# Side-chain replacements in a nanobody against Rof

The target is the bacterial transcriptional antiterminator Rof.

Target sequence: MSHPSDPYTPINCEFHDVLEATATRRTEAVIRFLDDDGATQERETRIVTLSARDGVEYAELGTGERIRLDRLIAVGGSVLADFAPPA

Starting nanobody sequence: EVQLVESGGGLVQPGGSLTLSCAASGSSFHIITMAWYRQAPGKKRELVAGINRLYMTRYMDSVKGRFTISRDNAKNSVYLQMNSLRAEDTAVYYCAAEFIDRRGSLYTYWGQGTLVTVSS

The predicted pose of the binder on its target:
Amino acid sequence: MSHPSDPYTPINCEFHDVLEATATRRTEAVIRFLDDDGATQERETRIVTLSARDGVEYAELGTGERIRLDRLIAVGGSVLADFAPPA
Amino acid sequence: EVQLVESGGGLVQPGGSLTLSCAASGSSFHIITMAWYRQAPGKKRELVAGINRLYMTRYMDSVKGRFTISRDNAKNSVYLQMNSLRAEDTAVYYCAAEFIDRRGSLYTYWGQGTLVTVSS
């Protein structure tokens, strides 16, 4: 269950480009993320699409899960934390 | 290679308090989650509390309201403030950390454990 005081922070544009490319290529990748309980999760799947709702961006996975972009850890060999925070 | 060093365990009376500390040392990586687990004799190791890079926290039900986890990213350290201790909290407490390297590989490292004994 999401915590009411968990505000969304936009991710680095270069990492966002990685996500868009992954979705466009329909590449299966190991996707690591933090779930709604804050636990680390891993899926080997593809990103079906990227979506936005009320200023919050999501990756919709081939598993049917919808993951806030700021909760992503890594997609394949691309690690979110290696990218600078947005200006 | 990463090392985790726990400290702060000891003997305390019921109702007392202890603070456990865990410091991570090592080369370049990103710490995703730091957590405390515990294991009492004859029992499975269980998650007590965790805190991730977004400062989201998780607690086992029996410690909610009594234990507080926090982290200091500048020191690569995690702390567990344990209040209102009970005999059932007696266990060896282990620090654990999830790290991700620059290639996206996830590792979990464990400390050596620190004993907490709650007894009259």

All structures and binding effects described here are computed estimates, and none has been tested by experiment.

1. The first variant makes the replacement L106R in the nanobody's CDR3, where leucine lies against the target's R32. The modeled complex suggests that binding becomes far looser than in the starting design, which remains the incumbent, or best design so far. No reliable binding position emerges, so there are no new contacts to inspect. A likely cause is repulsion, since the replacement puts a positive charge beside a target arginine.

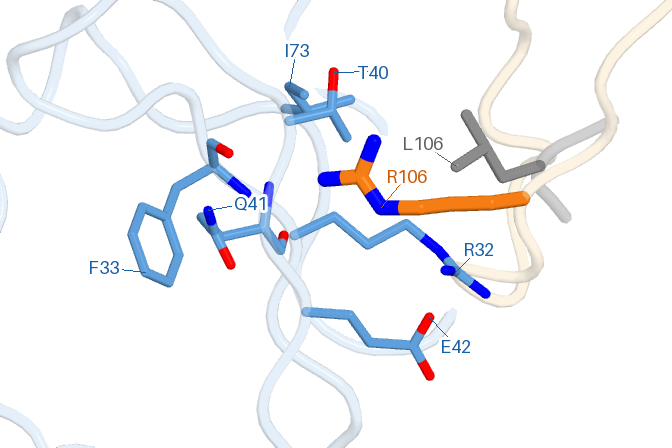
L106R overlaid on the starting pose near target R32, T40 and E42, with the old side chain gray, the new one orange and target residues blue. Here and below, any dashes link polar atoms that lie close in one sampled model; some don't hold up in repeat predictions, and the text doesn't count them.

2. G104N adds a side chain to a CDR3 glycine whose backbone hydrogen-bonds to target R32. Predicted affinity turns out higher, and this variant becomes the incumbent. N104 keeps the backbone bond, adds hydrogen bonds to target R32 and to the backbone of target V30 and G76, and rests against target A74. Its small amide can both donate and accept hydrogen bonds, which plausibly suits this patch of exposed backbone.

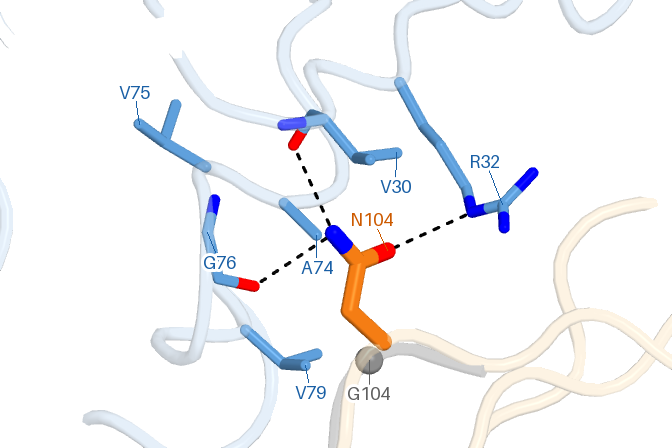
G104N with target V30, R32, A74 and G76.

3. H30I changes a CDR1 histidine that touches A81 and hydrogen-bonds to D82, both in a target helix. As I read the prediction, this is a loss for binding, and H30 stays. Isoleucine still meets target A81, but its hydrocarbon side chain cannot bond to D82. That missing polar contact probably accounts for the decline.

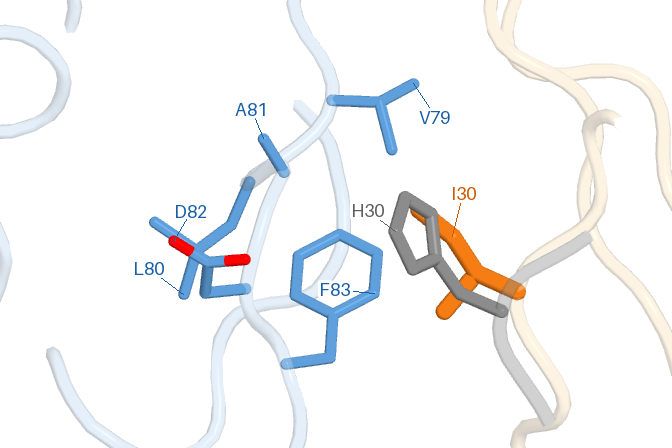
H30I beside target A81 and D82.

4. N52S+R53M alters two neighbors in CDR2. N52 touches target L34 and hydrogen-bonds to the backbone of target G38, while R53 bonds to the backbone of target D70 and L72. Modeling suggests that the pair tightens binding, and both replacements are carried forward. Those hydrogen bonds disappear: S52 now sits against target L34 and G38, and M53 also leans on L34. Elsewhere, the nanobody's I32 and E98 gain packing against target T40, as does N104 against target R32. Nonpolar contact around L34 may be worth more than the lost bonds, though this variant alone cannot divide the credit.

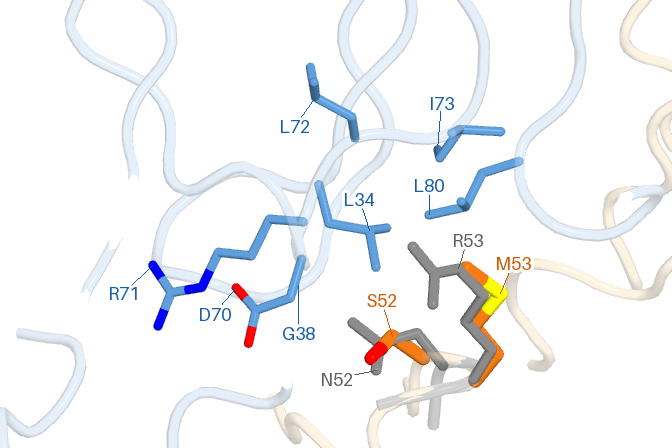
N52S+R53M with target L34, G38, D70 and L72.

5. N104M replaces the asparagine that hydrogen-bonds to target V30, R32 and G76 and lies against R32 and A74. Computed affinity comes out far lower, so the incumbent stands. Methionine stretches along target A74, G77, S78 and V79, but of the hydrogen bonds only the one from its backbone to R32 survives. Glycine had that bond too, so the size of the loss may also reflect a poor fit for a long, nonpolar side chain. Touching more of the target is no guarantee of improvement.

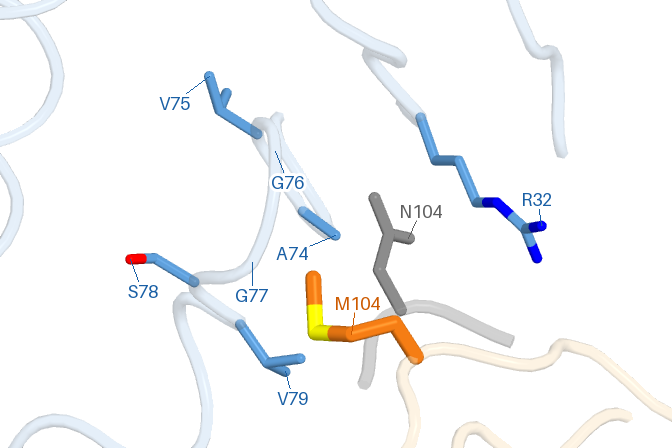
N104M among target R32, A74, G77, S78 and V79.

6. R58S shortens a CDR2 arginine that rests on target A39. I take the prediction as a large loss for binding, and R58 is kept. The model cannot place this variant on the target with confidence. Serine probably lacks the reach to meet A39, and it removes a positive charge near the target's acidic D37, which R58 touched in the starting design.

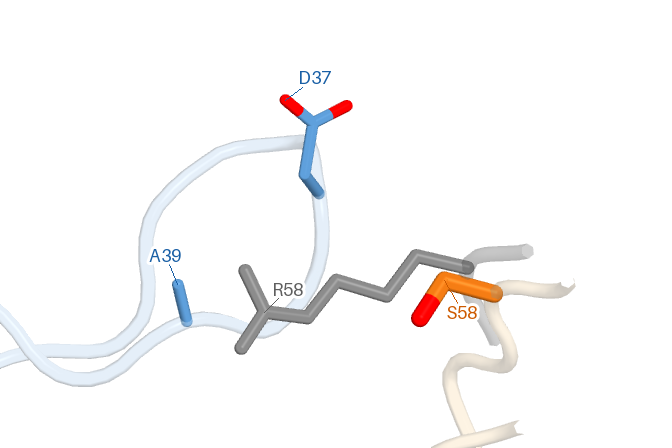
R58S with target D37 and A39.

7. H30Y puts a larger aromatic ring in place of the histidine that contacts target A81 and hydrogen-bonds to D82. The modeled complex indicates essentially no change in binding, and the incumbent keeps H30. Tyrosine preserves both interactions and also presses against D82, while the nanobody's R102 gains packing and a salt bridge with that same aspartate. These additions bring no evident benefit. Taken with H30I, the result suggests that a ring able to hydrogen-bond to D82 is enough here.

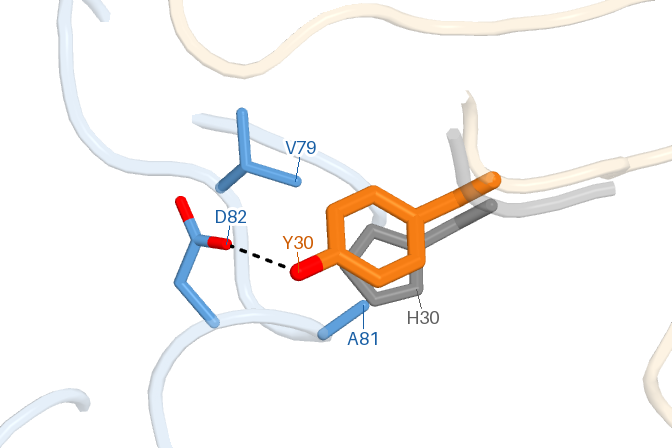
H30Y near target V79, A81 and D82.

8. Y55D exchanges a CDR2 tyrosine with no lasting target contact for a small, negatively charged residue. Affinity is predicted to rise, and D55 joins the incumbent. The aspartate makes no lasting contact either, so the contacts do not explain the gain. An effect on the shape of the loop is possible, but remains a guess.

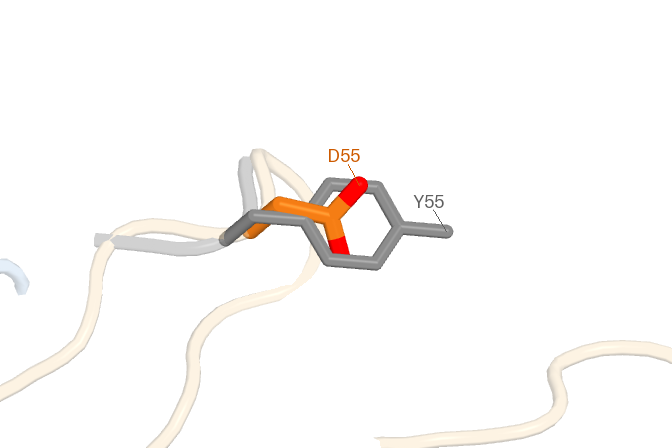
Y55D, with no target residue near enough to be drawn.

9. M53R restores the starting arginine at a position where methionine lies against target L34. By my reading of the model, binding suffers, and M53 stays. Arginine recovers its hydrogen bonds to the backbone of target D70 and L72 but gives up L34, which the nanobody's I32 now touches. This variant isolates position 53 and favors methionine, at least alongside S52 and D55. The cost of stripping water from a charged group may exceed what its hydrogen bonds return.

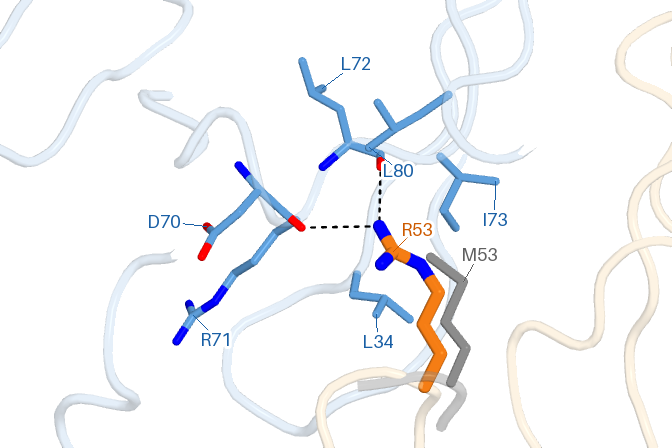
M53R with target L34, D70 and L72.

10. R102F+N104V makes two CDR3 positions hydrophobic. R102 only grazes target G77, V79 and D82, whereas N104 holds its hydrogen bonds to target V30, R32 and G76. The model points to much looser binding, and neither replacement is kept. F102 finds no stable partner, and V104 touches target G77 and V79 without any hydrogen bond. The nanobody's I100 also loses target I73, and its L106 loses target R32, which suggests a wider disturbance of CDR3. The result resembles N104M, but either replacement could be responsible.

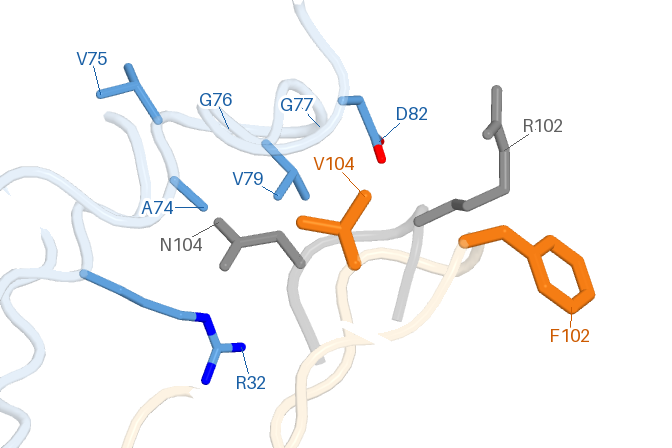
R102F+N104V near target R32, G77, V79 and D82.

11. F99M+N104G changes a CDR3 phenylalanine that has no persistent target contact and removes the side chain that bonds to target V30, R32 and G76. Predicted affinity turns out about the same, so the incumbent retains F99 and N104. M99 likewise has no persistent contact, G104 keeps only its backbone bond to R32, and the nanobody's I32 loses target T40. Given the earlier gain from G104N, the contacts do not explain this tie. M99 may compensate indirectly, or asparagine may matter less after the CDR2 changes.

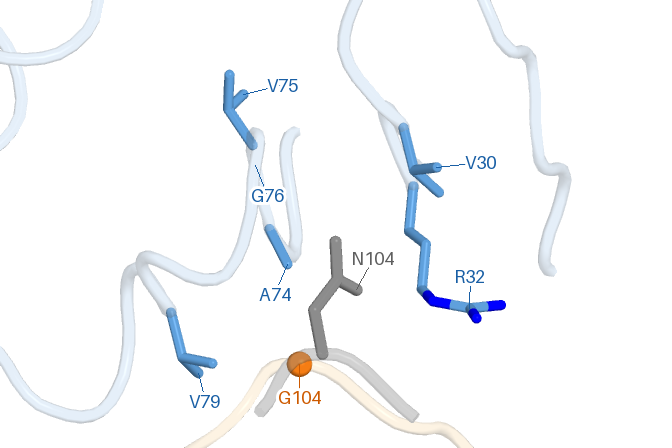
N104G with target V30, R32, A74 and G76.

12. I32V trims a carbon from a CDR1 isoleucine that touches target T40 and I73. I see this as a non-event for predicted binding, and I32 remains. Valine keeps I73 but no longer reaches T40. This implies that contact with T40 from this position adds little, and that either branched hydrophobic residue can serve.

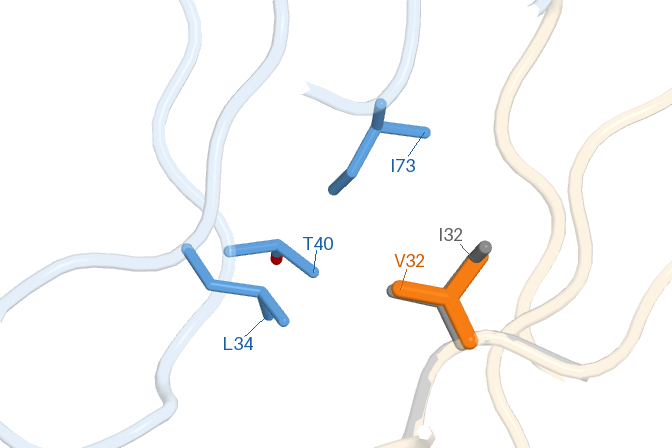
I32V beside target L34, T40 and I73.

13. L54H+E98R spans two loops. L54 in CDR2 nestles against target L34 and R71, and E98 in CDR3 both touches and hydrogen-bonds to target T40. Modeling suggests far weaker binding, and the incumbent is unchanged. The variant has no dependable docked arrangement. Histidine may be too polar for the surface around L34, and arginine reverses the charge and adds length beside T40, but their effects cannot be separated here.

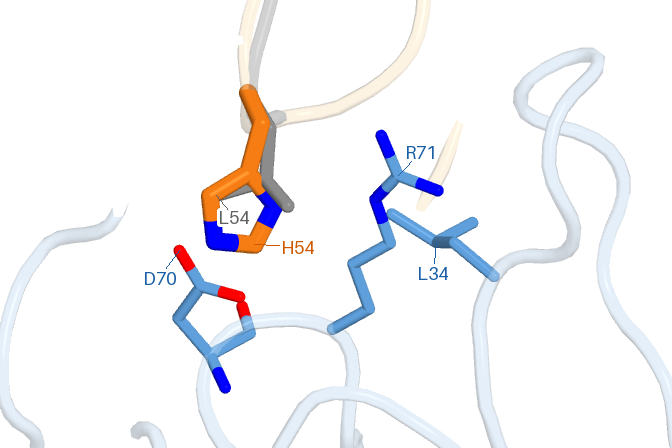
L54H overlaid on the incumbent's pose near target L34, D70 and R71.

14. R58Y places an aromatic side chain where arginine meets target A39. Computed affinity is far lower, and R58 again stays. Tyrosine forms no sustained contact, and packing is lost elsewhere, between the nanobody's I32 and E98 and target T40, and between its L106 and target R32. Since a small and a large neutral residue both fare badly, bulk alone seems insufficient. Arginine's charge or flexible reach is the likelier requirement.

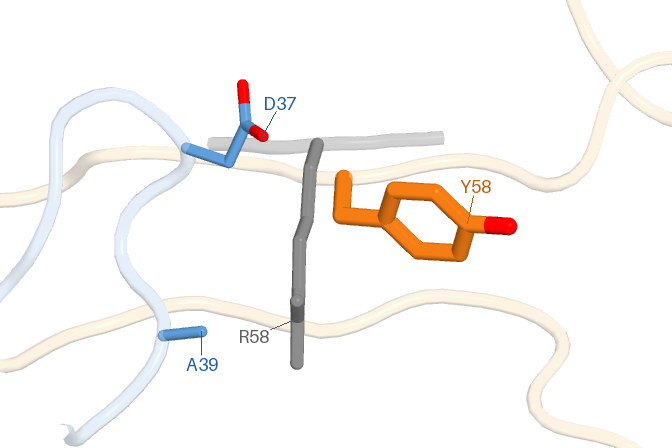
R58Y with target D37 and A39.

15. S52D introduces a carboxylate at the CDR2 serine that sits against target L34. To my eye, the prediction shows a heavy loss for binding, and S52 is retained. The modeled placement is too uncertain to yield contacts. The similarly sized asparagine was accommodated in earlier designs, so charge is the more probable problem. Aspartate would lie against a leucine, close to the target's acidic stretch of D35, D36 and D37.

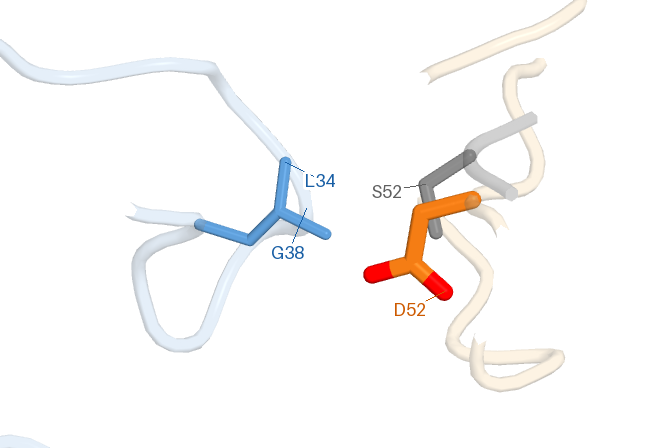
S52D beside target L34 and G38.

16. T57S removes a methyl group from a CDR2 threonine that only brushes target S2 and D37. The modeled complex suggests that binding is about unchanged, and the incumbent keeps T57. Serine has no regular contact with the target, which fits a position that contributes little to the interface.

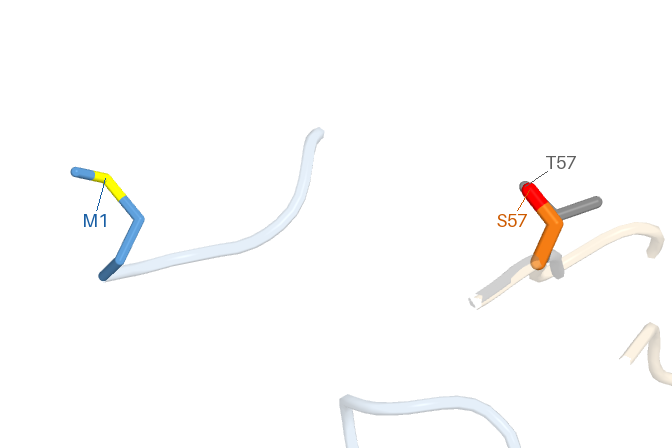
T57S with target M1.

The best design overall is the incumbent established by variant 8. It carries N52S+R53M+Y55D+G104N, has a confidently modeled interface, and is predicted to bind far better than the start.

Final nanobody sequence: EVQLVESGGGLVQPGGSLTLSCAASGSSFHIITMAWYRQAPGKKRELVAGISMLDMTRYMDSVKGRFTISRDNAKNSVYLQMNSLRAEDTAVYYCAAEFIDRRNSLYTYWGQGTLVTVSS

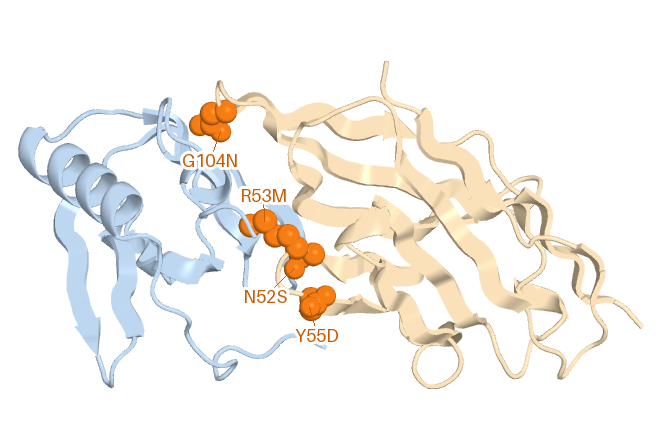
The whole final complex, with the target pale blue, the nanobody pale orange and the side chains of N52S+R53M+Y55D+G104N as orange spheres.

The predictions favor a binder that surrounds target L34 with uncharged CDR2 side chains: a small S52 and the hydrophobic M53, L54 and M56. They also favor arginine at binder position 58, near target D37 and A39, and aspartate over tyrosine at 55, for reasons the contacts do not reveal. In CDR1, position 30 does best with a ring that can hydrogen-bond to target D82, either histidine or tyrosine, while isoleucine or valine at 32 covers target I73.

In CDR3, the modeled interface rests on E98 bonding to target T40, I100 covering target I73 and V79, and L106 lying against target R32 and T40. Asparagine at binder position 104 is favored, apparently for its bonds to target R32 and nearby backbone, although glycine does about as well when paired with M99.

The predictions argue against negative charge at binder position 52, arginine at 53 or 106, isoleucine at 30, methionine at 104, and serine or tyrosine at 58. They also disfavor R102F+N104V and L54H+E98R, which can be judged only as pairs.